# Mutating a nanobody against a bacterial DUF952 protein

The target is a bacterial DUF952 domain-containing protein: MILHITTHKEWEKAQAEGAYMAPSLKKEGFIHCSTSEQAIDTANHIFKGQHGLAILCIDETRLTSKLIYEKPISVGQHKPSNDKLFPHIYGAINLAAVIKVVDFPANEEGFFVLPQEIIL

The starting binder is a nanobody, numbered sequentially along its chain: QVQLVESGGGVVQTGDSLMLSCTVSGHIFNILEVGWFRQTPRKQREFVAAILWKTNKTIYGNSVKGRFTVSRDNAKNMVYLRMNSLKPEDTAVYFCAVLEQTRIGGVIIVNYNYWGQGTQVTVSS

The two are predicted to dock like this:
Amino acid sequence: MILHITTHKEWEKAQAEGAYMAPSLKKEGFIHCSTSEQAIDTANHIFKGQHGLAILCIDETRLTSKLIYEKPISVGQHKPSNDKLFPHIYGAINLAAVIKVVDFPANEEGFFVLPQEIIL
Amino acid sequence: QVQLVESGGGVVQTGDSLMLSCTVSGHIFNILEVGWFRQTPRKQREFVAAILWKTNKTIYGNSVKGRFTVSRDNAKNMVYLRMNSLKPEDTAVYFCAVLEQTRIGGVIIVNYNYWGQGTQVTVSS
């Protein structure tokens, strides 16, 4: 299972359009995803202060688009917390590949923690 | 409650065409899509094709793309799978299933919760 951080509005839009698409798909050619171990670092660095967030829990075996685990592009000094590979989806995410959509509010301190609903 | 009934299975020859039907009835407002799956002995259930309920967009598994077509009759709540250029490896029990979305607290669950009983397709050499 891999995770994608988005908004409830974007999930609703995906249902109306028939697939989930992120801006990165047009700009970079793939959708950024993370493992459960990677998601919280990503959330607190990129999504801090944002509201209306949701996590798409994705079953890799149900994807119709190509999934590749690869290094993020590293230019200069901006790197993820380690050299681990990140899951990238090269195309739209079909609705059936999403098994859960989990509310993802920041805590009272403005930080994100992994929702218990994802562990199950 | 959603109910699904498949029909149209049978025994055909390699290269033949066959059309399966799936009647969808009951409480249908939470449906995201209707999918076709197939099951052979000793293998996990394989996704074949799907049609999205609101847009009628279609999705195909790689093994059937270009040979199979899924379509829908909205007036009758029927979904069809037209199978062309059938091969022996298409021999399976074919199921239709409904993908639905259900909210439970802070979680939306998306799953194929309703399945038909299946219809056998056998493709002879």

All structures and effects on binding here are computational predictions, and none is measured.

1. The first variant is I59M/R103Y. In CDR2, I59 grazes target T64 and N94, while R103 in CDR3 forms a salt bridge with target D103. The prediction suggests poorer binding, so the starting design remains the working design. M59 only brushes N94, Y103 finds no steady partner, and binder G106 and V107 lose contacts with target D103 and V102. Removing the charge pair probably loosens this part of the loop.

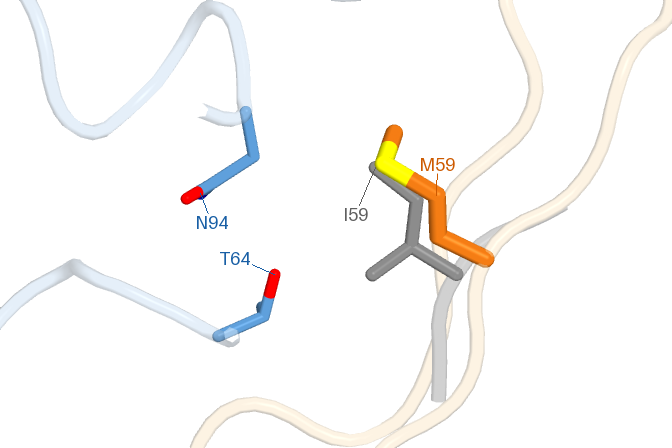
I59M beside target T64 and N94, with the old side chain gray, the new one orange and target residues blue. Here and below, any dashes link polar atoms that lie close in one sampled model; the text follows the consensus of the predictions, so the two can differ.

2. In E33F/T55I/Q101H, E33 of CDR1 starts out grazing target L95 and A96, T55 of CDR2 grazes target A16 to G18, and Q101 of CDR3 hydrogen-bonds to target W11 and Q15. Computationally, this variant binds far less well than the working design. It cannot be placed reliably, so there are no contacts to read, though losing the glutamine's hydrogen bonds is a plausible cost.

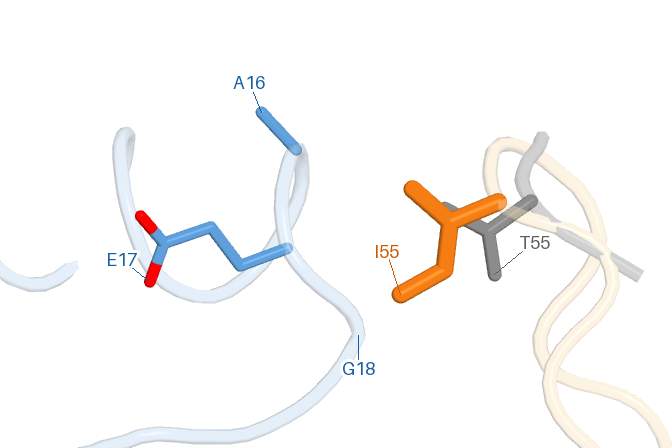
T55I near target A16, E17 and G18, with the variant laid onto the earlier design's pose.

3. T55R/L99F/I109W changes T55 along with two CDR3 residues: L99, which rests on target L95 and A96, and I109, which lies against target K100. The result points to a large loss of affinity, again without a trustworthy pose. All three replacements are bulkier, so crowding is possible.

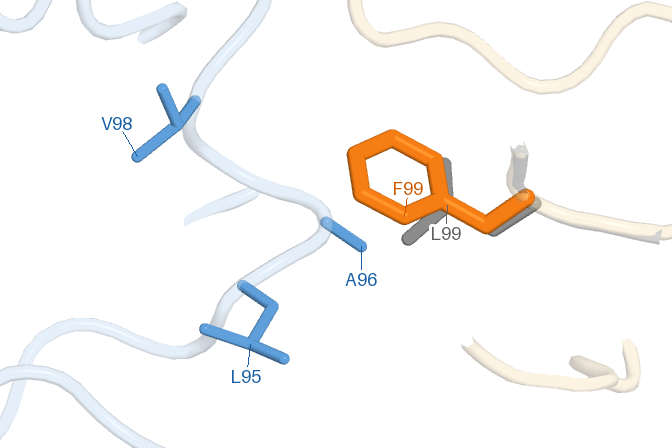
L99F with target L95, A96 and V98.

4. L52V/L99R/G106R alters L52, which sits against target G18, the same L99, and G106, which pairs backbone to backbone with target D103. The predicted effect is strongly negative. R106 adds a salt bridge to target E117, and R99 hydrogen-bonds to the backbone of target L95 and V98. However, V52 leaves G18, and binder I109 and V110 lose their packing on target K100 and V98. A charge pushed into a hydrophobic patch at 99 may displace the neighboring stretch of CDR3.

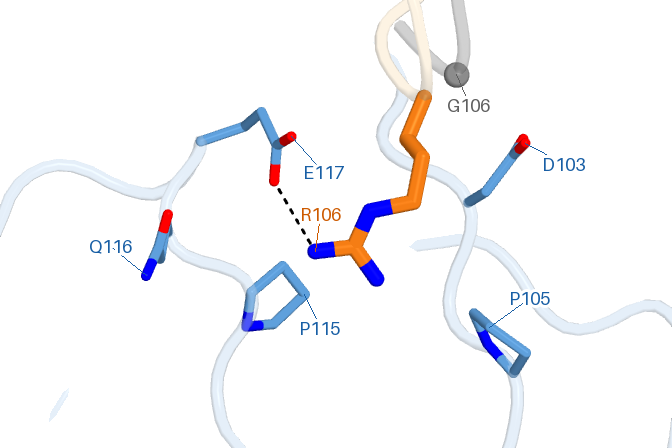
G106R with target D103, P105, P115, Q116 and E117.

5. L52T/G106R revisits the residues facing target G18 and D103. Predicted affinity is higher, and this becomes the working design. The smaller, polar T52 still meets G18, while R106 keeps the backbone hydrogen bond and also packs against D103. Either mutation could be responsible, but the arginine alone seems unlikely to explain the previous variant's loss.

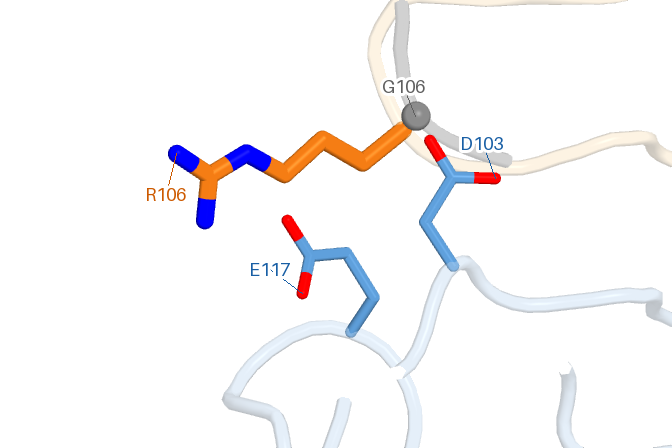
G106R with target D103 and E117.

6. R106G/I108T removes the side chain lying against target D103 and changes I108, which both packs on target V101 and pairs with its backbone. The calculation suggests essentially unchanged binding, and the working design stays. Both positions lose their packing but keep their backbone hydrogen bonds. In CDR2, T55 gains contact with target A16 as T52 leaves G18. The main chain seems to matter more than the side chains at 106 and 108.

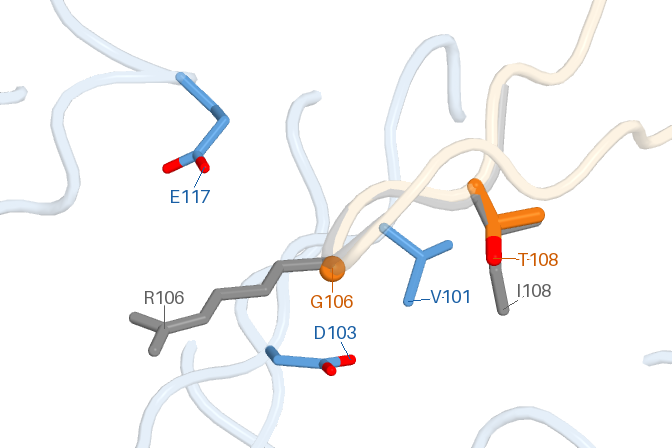
R106G and I108T with target V101, D103 and E117.

7. L32Y/E33D/R103K changes L32, which leans on target Q15, its lightly engaged neighbor E33, and the arginine paired with target D103. The modelled binding compares very unfavorably with the working design, and no dependable pose emerges. Two of these mutations conserve charge, so either side-chain reach matters or the larger tyrosine fits poorly; the variant cannot distinguish these.

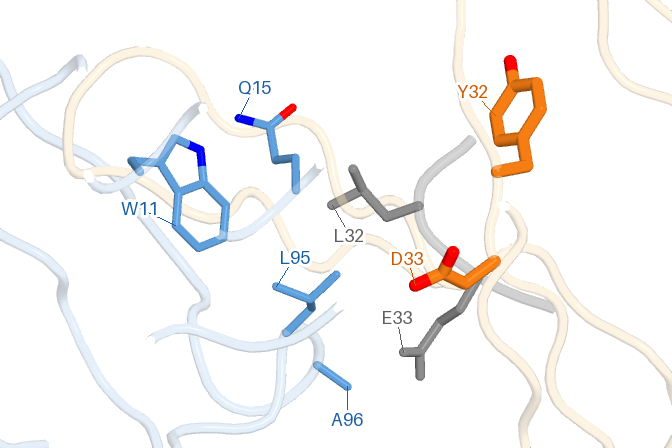
L32Y and E33D near target W11, Q15, L95 and A96, with the variant laid onto the earlier design's pose.

8. Next comes T55S/T102I/V110I. T55 now rests on target E17, T102 has no steady target contact, and V110 packs on target V98 and I99 while pairing with the I99 backbone. The prediction indicates an affinity gain, and all three mutations enter the working design. S55 hydrogen-bonds to the backbone of target E17 and G18, and I110 reaches target W11 while keeping the valine's contacts. I102 still has no steady partner. A small hydroxyl side chain close to the backbone and a better-filled hydrophobic patch are both plausible contributors.

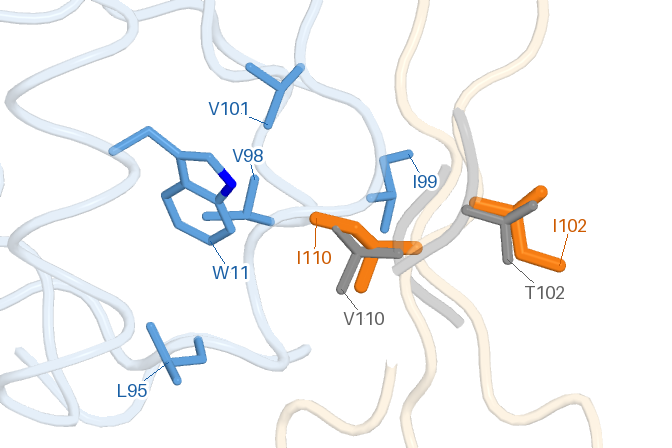
V110I and T102I with target W11, L95, V98, I99 and V101.

9. S55N/I59K replaces the serine bonded to target E17 and G18 and the isoleucine grazing target T64 and N94. The computed effect on binding is negative. N55 bonds to the backbone of target A16 instead, binder T52 and K57 both lose their packing on G18, and K59 makes only glancing contacts. The longer amide may shift CDR2 off its seat.

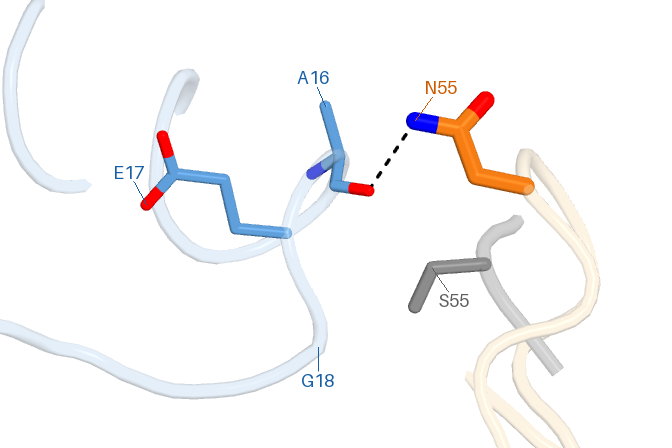
S55N with target A16, E17 and G18.

10. S55T/V107T puts threonine in place of that serine and of V107, which packs against target K100, V102 and E117. Affinity is predicted to be lower. T55 also bonds to target A16, and T107 barely reaches the target. Binder T52 leaves G18, Q101 loses its bond to target W11, and the R103 salt bridge breaks. New contacts from binder E33 to target L95 and binder N111 to target R62 apparently do not compensate.

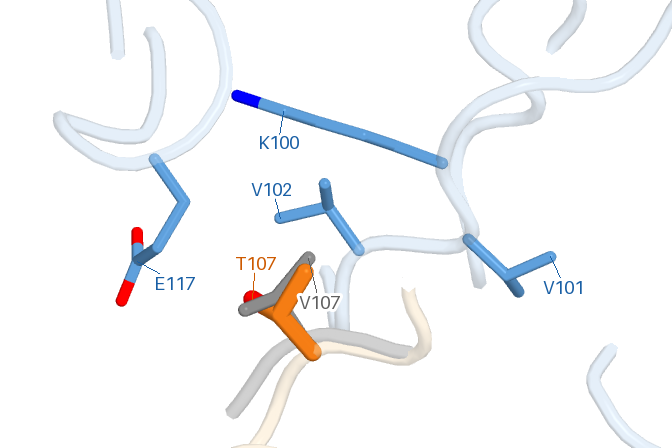
V107T with target K100, V101, V102 and E117.

11. L32F/T52K/I108T changes the residues lying against target Q15, G18 and V101, respectively. The modelling suggests much poorer binding. F32 still meets Q15 and T108 keeps its backbone bond, but K52 moves to Q15, and binder S55 and K57 lose contacts around target E17 and G18. Since I108T was tolerated in variant 6, suspicion falls on the other two mutations, especially a long lysine where CDR2 approaches the target closely.

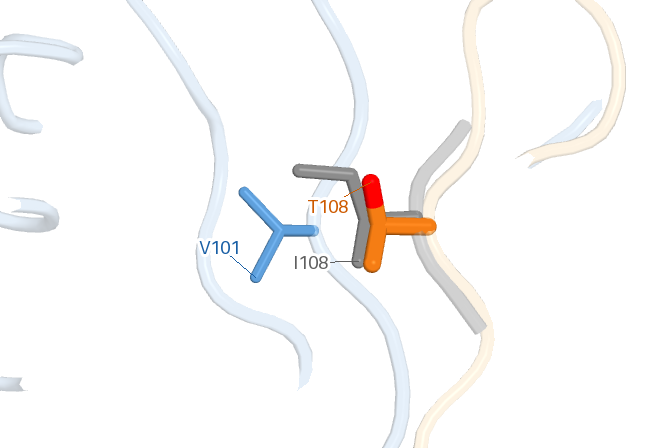
I108T with target V101.

12. S55M/V107N/I108V again alters the serine at target E17 and G18, the valine against target K100, V102 and E117, and the isoleucine on target V101. Computationally, it binds less well than the working design. M55 touches E17 without the serine's hydrogen bonds, while V108 preserves the V101 contacts. N107 bonds to target E117 and the D103 backbone, but binder R103 loses its salt bridge and R106 its backbone pairing. A polar residue at 107 may disturb its neighbors' hold on D103.

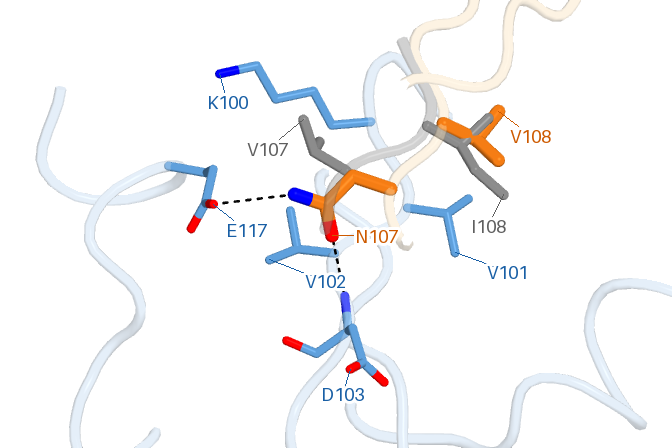
V107N and I108V with target K100, V101, V102, D103 and E117.

13. In E33W/K57Y/I108V, the original residues graze target L95 and A96, pack on target E17 and G18, and pair with target V101, respectively. The prediction signals a large affinity loss and gives no reliable placement. V108 kept its contacts in variant 12, so the two aromatics are the likelier cause.

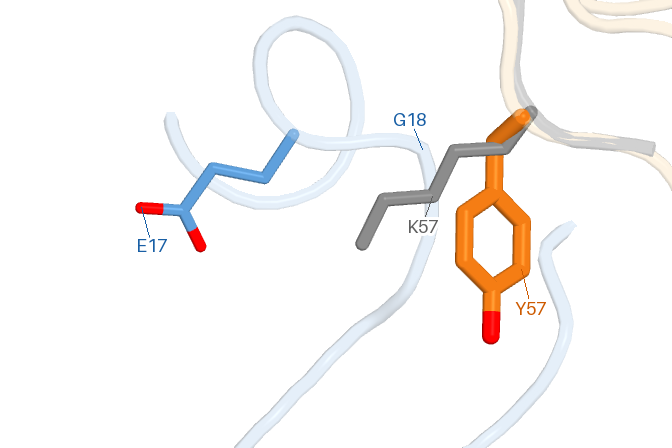
K57Y near target E17 and G18, with the variant laid onto the earlier design's pose.

14. L99N/V107I changes the leucine resting on target A96 and the valine against target K100, V102 and E117. The expected effect on binding is negative. N99 only skims target L95 and A96, and I107 retains V102 and E117 but loses K100. A polar amide probably suits the hydrophobic patch poorly, although the isoleucine may also contribute.

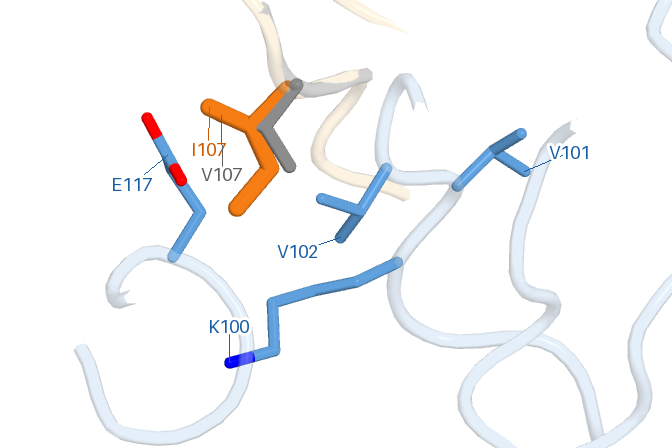
V107I with target K100, V101, V102 and E117.

15. R106F/I108M replaces residues that pack on and pair with target D103 and V101; in the working design, R106 also forms a salt bridge with target E117. Predicted affinity is about the same, and the working design is kept. Both replacements preserve the packing and backbone bonds, so the lost salt bridge appears dispensable.

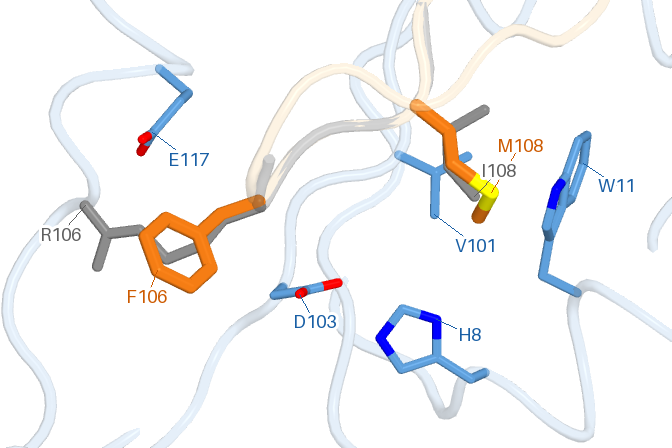
R106F and I108M with target H8, W11, V101, D103 and E117.

The best design is variant 8, carrying L52T/T55S/T102I/G106R/V110I. It has a confidently modelled interface and is predicted to bind far better than the starting nanobody: QVQLVESGGGVVQTGDSLMLSCTVSGHIFNILEVGWFRQTPRKQREFVAAITWKSNKTIYGNSVKGRFTVSRDNAKNMVYLRMNSLKPEDTAVYFCAVLEQIRIGRVIIINYNYWGQGTQVTVSS

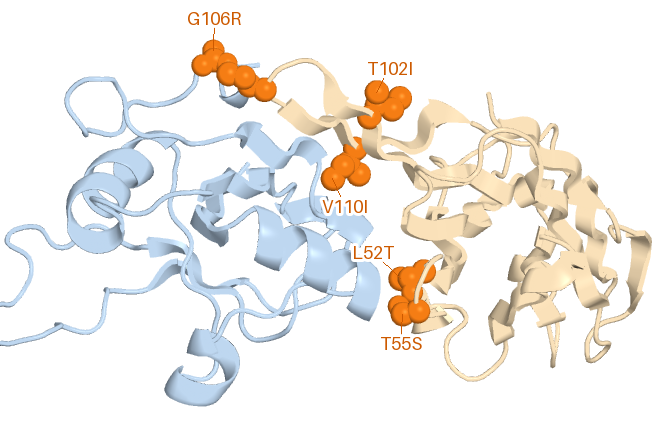
The final complex, with the target pale blue, the binder pale orange and side chains that differ from the start as orange spheres.

The predictions favor a CDR3 that runs along the target's strand, with binder 106, 108 and 110 pairing with the backbone of target D103, V101 and I99. Side chains at 106 and 108 can vary. Nonpolar packing looks more important elsewhere: binder L99 on target A96, V107 and I109 around target K100, and I110 on target W11, V98 and I99. The favored design also keeps binder R103 for its salt bridge to target D103, and Q101 for its hydrogen bonds to target W11 and Q15.

Around target E17 and G18, the predictions favor small hydroxyl residues at binder 52 and 55, supported by K57, with L32 resting on target Q15. They disfavor aromatics at binder 32, 33 and 57, larger residues at 55, and polar ones at 99 and 107. Because every variant combines mutations, these preferences are inferences from patterns across the variants.